# Substitutions in a nanobody against an archaeal mannose-6-phosphate isomerase domain protein

An isoleucine on one of the target's strands sits where the nanobody's loops meet: CDR2 brings aromatic rings against it, while CDR3 pairs with the neighbouring backbone. The target is an archaeal mannose-6-phosphate isomerase type II C-terminal domain-containing protein, possibly just one domain of it.

Target sequence: MKIIDKPWGREISLFNNGHVRAKIIEINPGQKLSLQYHNKKIEFLAWIDGSGEIILGNKKRAYNKDTDNKGVMIFPKTRHRFMSTKTEKVRYLELSVGSDLDIIRIEDNYGRINE

Starting nanobody: QVQLVESGGGLVQAGGSLRLSCAASGRLDNVEAMGWFRQAQGKEREFVATIFLGDSYTYYTNSVKGRFTISRDDATNTVYLQMNSLKPEDTAIYYCAALLHKDNTSVTRPSDYDYWGQGTQVTVSS

Predicted structure:
Amino acid sequence: MKIIDKPWGREISLFNNGHVRAKIIEINPGQKLSLQYHNKKIEFLAWIDGSGEIILGNKKRAYNKDTDNKGVMIFPKTRHRFMSTKTEKVRYLELSVGSDLDIIRIEDNYGRINE
Amino acid sequence: QVQLVESGGGLVQAGGSLRLSCAASGRLDNVEAMGWFRQAQGKEREFVATIFLGDSYTYYTNSVKGRFTISRDDATNTVYLQMNSLKPEDTAIYYCAALLHKDNTSVTRPSDYDYWGQGTQVTVSS
Repeated sequence: MKIIDKPWGREISLFNNGHVRAKIIEINPGQKLSLQYHNKKIEFLAWIDGSGEIILGNKKRAYNKDTDNKGVMIFPKTRHRFMSTKTEKVRYLELSVGSDLDIIRIEDNYGRINE
Repeated sequence: QVQLVESGGGLVQAGGSLRLSCAASGRLDNVEAMGWFRQAQGKEREFVATIFLGDSYTYYTNSVKGRFTISRDDATNTVYLQMNSLKPEDTAIYYCAALLHKDNTSVTRPSDYDYWGQGTQVTVSS
């Protein structure tokens, strides 16, 4: 398994053959990933533990030990953002099919010019 | 090819309003989004606002939220920037830009935009 540190937390790569990926996304308290979408990439996101929220399209959904934590599909062109809460980290499982270069970023708090 | 023509710039007192227009023509079927950028004297071009042509989703830089509104007239392929409550800090050349459908881009990054208008000057006096 490979661990990739990020300004907001870390990614733990479980599998990656260039087309299919599985990873754990750990988000430190009070942090958020970019608001983005994909042209062709399809993702599945499932909550593992901790406390977070996601934006999916025009809706916000909370994930914690007290919520209905059904996993979600993220289809092409759907704007999304993954976040922790202010006080707790959160972990998500992400499965995806498509290219890692298939990203259109709308808002990015960390200036990821080199990614 | 896409051509963009801005209009509506000018001199206005602080607190005033202006509406910028960007008329788009040419091959628009591959345009994902249109945006407004601005460049003040001696500074780099910075993001102001964007509108996605598929669903009219809009996004604004923080300093203009609640004051500026980007909109589109589909019948005329014209994008507007309504600028209210103008401040001297809004003084700049305003550019319309078109982002083609492609991967690994950011709507806030000027270098990712494929077509640009000539710019229109907005000057806000105190």

All structures and effects here come from comparing computationally predicted interfaces, and none is measured. Numbering is sequential along each chain and follows no antibody scheme.

## p.Phe52Tyr

Binder Phe52, in CDR2, rests against target Tyr37 and that isoleucine, Ile106. This candidate adds a hydroxyl to its ring. In the prediction, the change seems to hurt binding badly. No reliable pose emerges, so we can only infer that the spot dislikes the extra length or polarity.

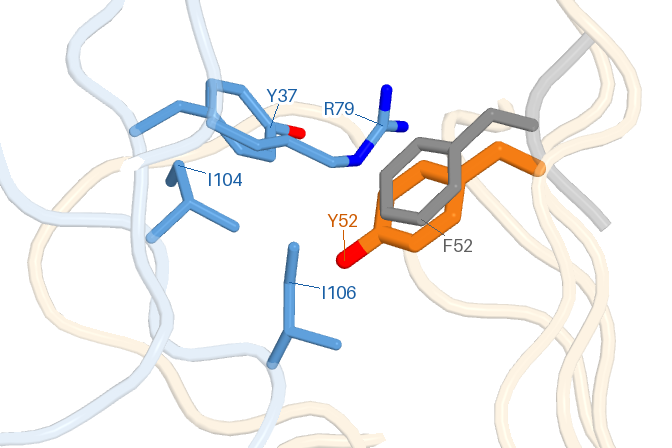
The p.Phe52Tyr substitution, with the old side chain gray, the new one orange, and target Tyr37, Arg79, Ile104 and Ile106 blue. Here and below, any dashes link polar atoms that lie close in one sampled model; only those that persist from model to model count as bonds in the text.

## p.Phe52Glu

Here a carboxylate replaces the same ring beside target Tyr37 and Ile106. Per the model, binding moves sharply downward relative to the running best. The binder's placement becomes uncertain, plausibly because a charge is costly to bury against these largely nonpolar side chains.

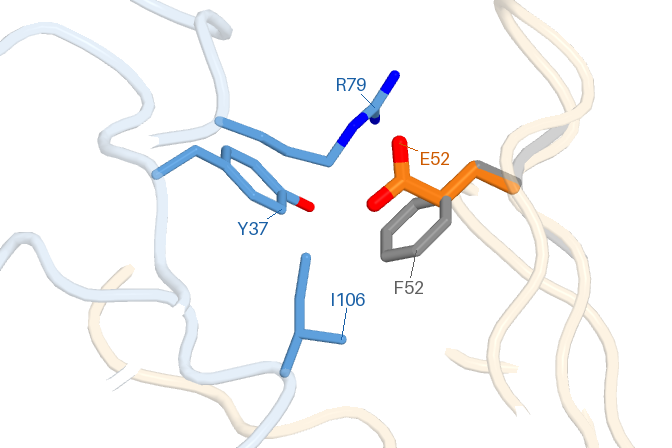
The p.Phe52Glu variant laid onto the earlier pose, with target Tyr37, Arg79 and Ile106.

## p.Tyr59Glu

Let's talk about p.Tyr59Glu. Binder Tyr59, also in CDR2, lies against target Ile106 and Glu107 and hydrogen-bonds to the latter. The substitution is predicted to hurt binding severely. There is no trustworthy pose, but losing the ring and bringing an acid toward target Glu107 could both contribute.

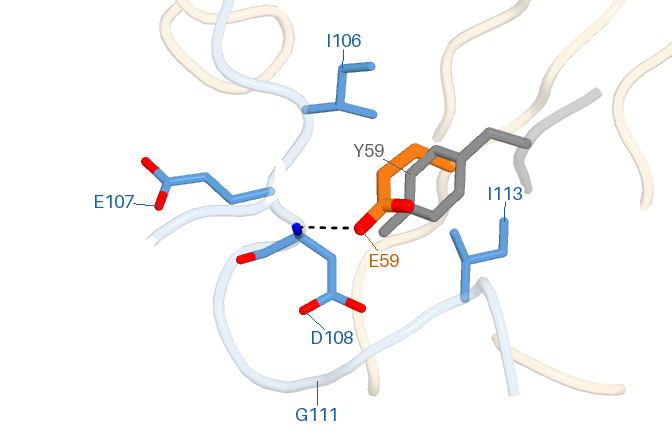
Close-up of p.Tyr59Glu with target Ile106, Glu107 and Asp108.

## p.Tyr57Ile

Binder Tyr57 in CDR2 contacts target Arg79 and Ile106, and this candidate makes it isoleucine. The change seems to hurt predicted binding greatly. The model settles on no clear arrangement. My guess is that a branched chain cannot reproduce the flat face a ring offers an arginine.

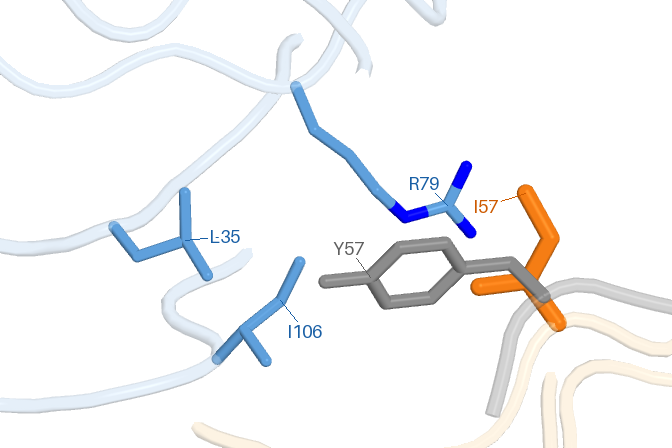
Close-up of p.Tyr57Ile with target Leu35, Arg79 and Ile106.

## p.Lys102Leu

In CDR3, leucine replaces binder Lys102, whose contact is a backbone hydrogen bond to target Asn39. Modelled binding moves steeply downward from the running best. No dependable pose results, and the old contact doesn't explain the loss, since leucine has the same backbone groups.

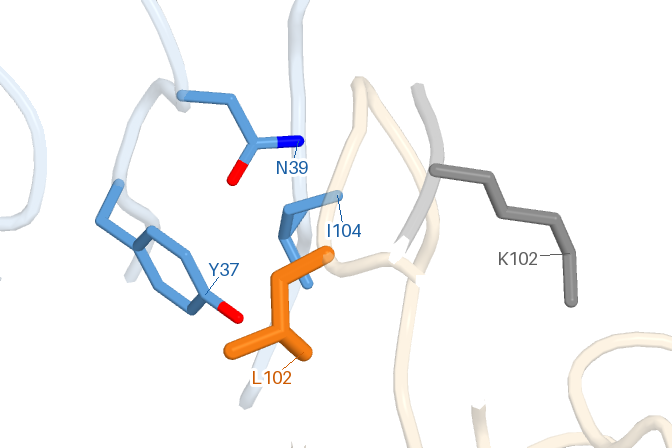
The p.Lys102Leu variant laid onto the earlier pose, with target Tyr37, Asn39 and Ile104.

## p.Glu32Arg

Consider a charge reversal at binder Glu32, the CDR1 residue that hydrogen-bonds to target Tyr37. It is predicted to hurt binding considerably. The complex is too uncertain to read, though arginine would remove a hydrogen-bond acceptor and may put positive charge near target Lys77.

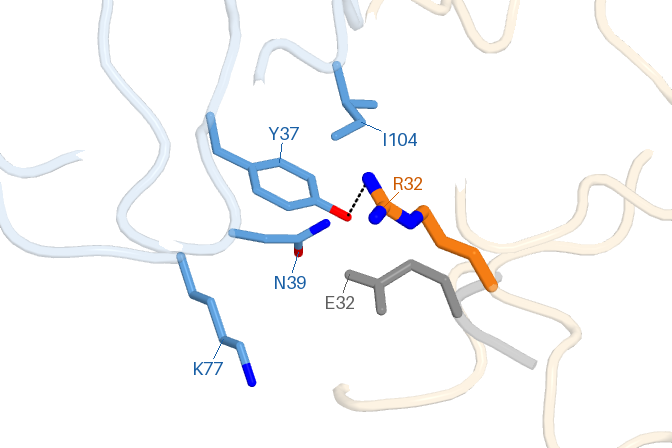
Close-up of p.Glu32Arg with target Tyr37, Asn39 and Lys77.

## p.Val107Thr

Binder Val107 in CDR3 pairs its backbone with that of target Arg105 and leans on target Ile106. Threonine keeps the shape but swaps a methyl for a hydroxyl. The change seems to hurt predicted binding, though less drastically than the earlier ones. The pose is again unresolved, and I suspect the isoleucine prefers a wholly nonpolar neighbour. The starting design remains the running best.

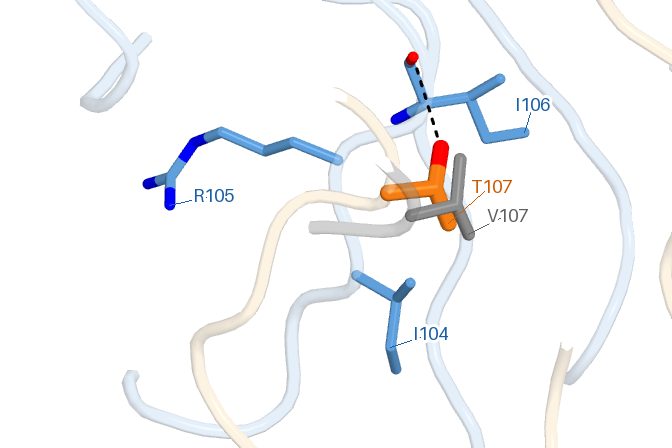
Close-up of p.Val107Thr with target Ile104, Arg105 and Ile106.

## p.Phe52Met

This candidate puts methionine where binder Phe52 meets target Tyr37 and Ile106. Per the model, binding moves neither appreciably up nor down.

Methionine keeps the contact with target Tyr37 but not Ile106. Binder Tyr57, Asp103 and Asn104 gain packing against target Leu35, Leu101 and Ile103, respectively, while binder Lys102 and Asp103 lose their hydrogen bonds to target Asn39. A sizeable nonpolar chain can apparently stand in for the ring, but with no net gain, Phe52 stays.

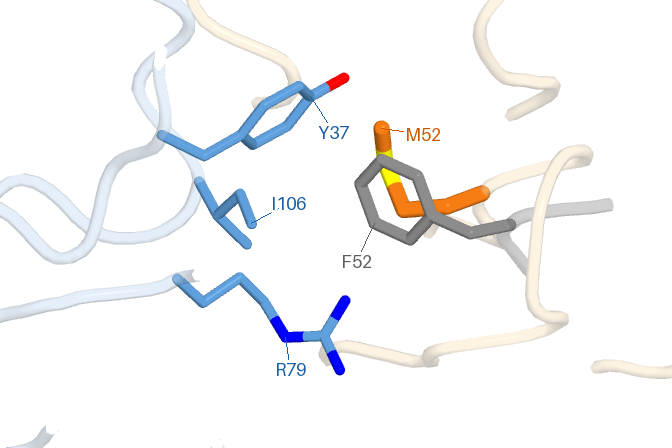
Close-up of p.Phe52Met with target Tyr37, Arg79 and Ile106.

## p.Ser106Thr

Let's turn to binder Ser106 in CDR3, which only grazes target Arg105 and now gains a methyl group. The substitution is predicted to help binding.

Threonine settles against target Arg105, and binder Asp103 picks up target Leu101, although the backbone bond from binder Lys102 to target Asn39 goes. The methyl probably improves packing, and β-branching may favor the extended backbone here. This candidate becomes the running best.

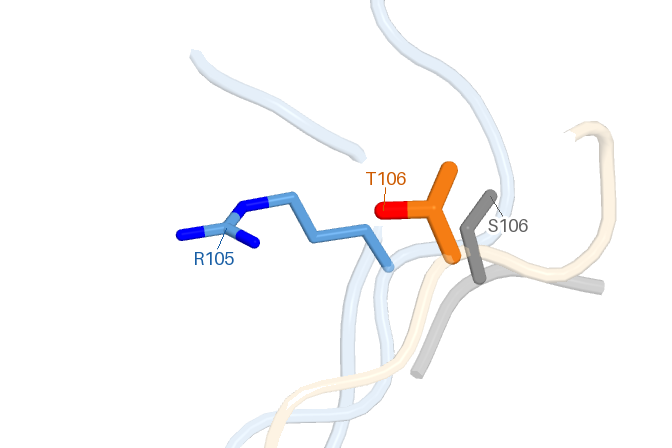
Close-up of p.Ser106Thr with target Arg105.

## p.Tyr57Arg

On that background, arginine replaces binder Tyr57, the ring against target Arg79 and Ile106. The change seems to hurt modelled binding badly. Without a credible pose the reason is an inference: as with isoleucine, the aromatic face is gone, and now there may also be repulsion from target Arg79. Tyr57 is retained.

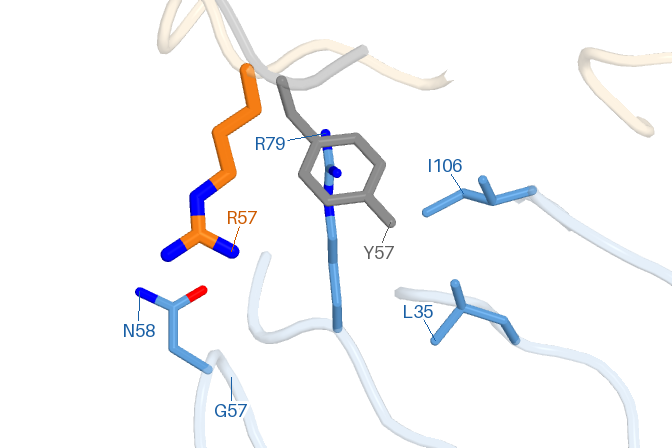
Close-up of p.Tyr57Arg with target Leu35, Arg79 and Ile106.

## p.Gly54Phe

Binder Gly54 in CDR2 makes no consistent contact with the target, and this candidate gives it a phenylalanine side chain. Per the model, binding moves upward relative to the running best.

The ring lies against target Tyr37 and Lys77. Binder Asn104 also gains a hydrogen bond to target Arg105, while binder Asp103 loses its bond to target Asn39. The likely benefit is that the ring covers surface glycine could not reach. Phe54 joins Thr106 in the running best.

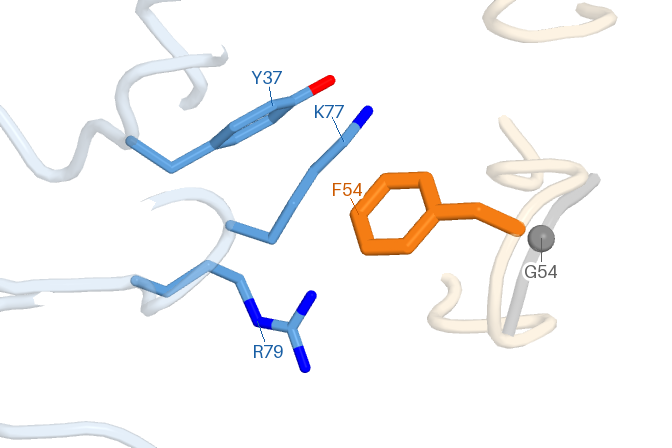
Close-up of p.Gly54Phe with target Tyr37, Lys77 and Arg79.

## p.Tyr59Phe

Now take the hydroxyl off binder Tyr59, which touches target Ile106 and Glu107 and hydrogen-bonds to the glutamate. Predicted binding is essentially unchanged. Phenylalanine preserves the packing without the hydrogen bond, suggesting that the bond adds little. The running best keeps tyrosine.

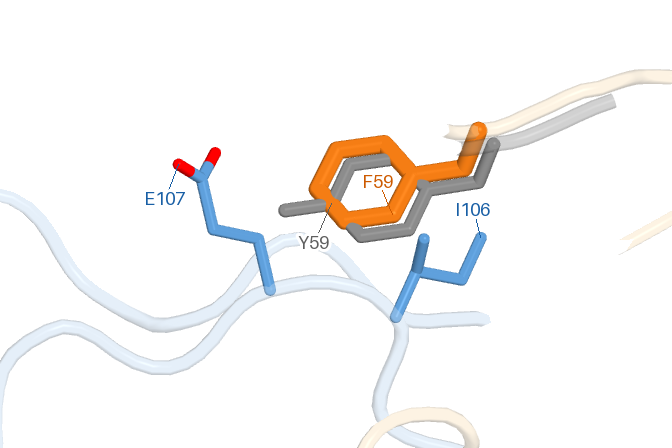
Close-up of p.Tyr59Phe with target Ile106 and Glu107.

## p.Thr105Val

Binder Thr105 in CDR3 makes backbone-to-backbone hydrogen bonds with target Ile103 and Arg105. Valine exchanges its hydroxyl for a methyl. The change seems to help predicted binding.

The pairing survives, and valine adds side-chain contact with target Ile104. Binder Glu32 also gains a hydrogen bond to target Asn39. A nonpolar group of the same shape probably suits the isoleucine better without disturbing the backbone. Val105 is carried forward with Phe54 and Thr106.

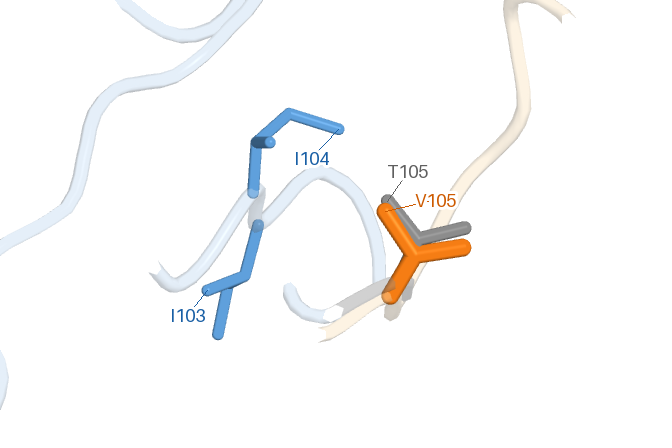
Close-up of p.Thr105Val with target Ile103 and Ile104.

## p.Tyr59Leu

Leucine replaces binder Tyr59, with its packing against target Ile106 and Glu107 and its hydrogen bond to the latter. Computed binding moves far downward from the running best.

Leucine still touches both residues but lacks the hydrogen bond, and binder Glu32 loses its bond to target Asn39. Since phenylalanine manages without the hydroxyl, the missing ring is the likelier cause. The substitution is dropped.

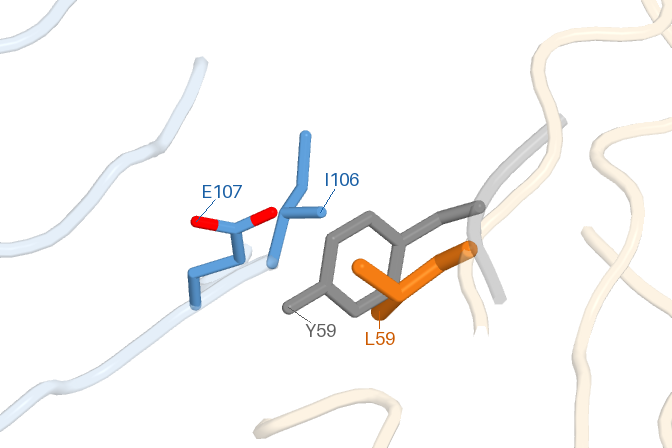
Close-up of p.Tyr59Leu with target Ile106 and Glu107.

## p.Phe52Ala

Let's look at trimming binder Phe52, which sits against target Tyr37 and Ile106, to alanine. This is predicted to hurt binding severely. No convincing pose remains, presumably because a methyl cannot fill the space that phenylalanine or methionine occupies. Phe52 stays.

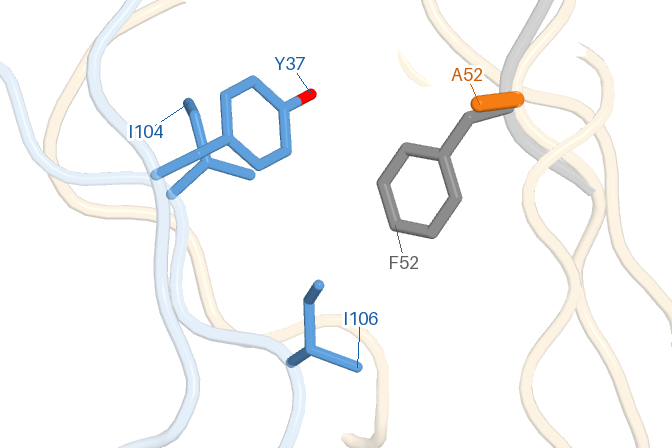
The p.Phe52Ala variant laid onto the earlier pose, with target Tyr37, Ile104 and Ile106.

## p.Gly54Phe/p.Thr105Val/p.Ser106Thr

The overall best design is p.Gly54Phe/p.Thr105Val/p.Ser106Thr. Its predicted binding is far better than that of the start, although the modelled interface is only moderately confident.

Final nanobody: QVQLVESGGGLVQAGGSLRLSCAASGRLDNVEAMGWFRQAQGKEREFVATIFLFDSYTYYTNSVKGRFTISRDDATNTVYLQMNSLKPEDTAIYYCAALLHKDNVTVTRPSDYDYWGQGTQVTVSS

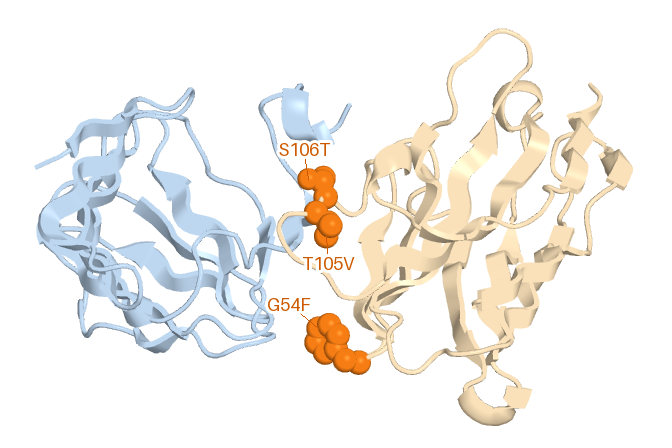
The whole final complex, with the target pale blue, the binder pale orange and the side chains that differ from the start as orange spheres.

## What this target wants from a binder

The predictions favor broad nonpolar coverage of target Tyr37 and Ile106 by CDR2. Binder position 52 does best with phenylalanine or methionine, and phenylalanine at 54 extends the coverage toward target Lys77. Binder position 59 appears to need an aromatic ring, with the hydroxyl optional. At 57, tyrosine is preferred against target Arg79, which also forms a salt bridge with binder Asp55.

In CDR3, the favored design pairs its backbone with target Leu101, Ile103 and Arg105. Its β-branched Val105, Thr106 and Val107 meet target Ile104, Arg105 and Ile106, respectively. In CDR1, binder Glu32 ends up hydrogen-bonded to target Tyr37 and Asn39 and salt-bridged to target Lys77.

On the binder, the predictions argue against a small, charged or hydroxyl-bearing side chain at 52, losing the ring at 57 or 59, a polar group at 107, and charge reversal at 32. They also disfavor leucine in place of Lys102, for reasons the contacts do not reveal.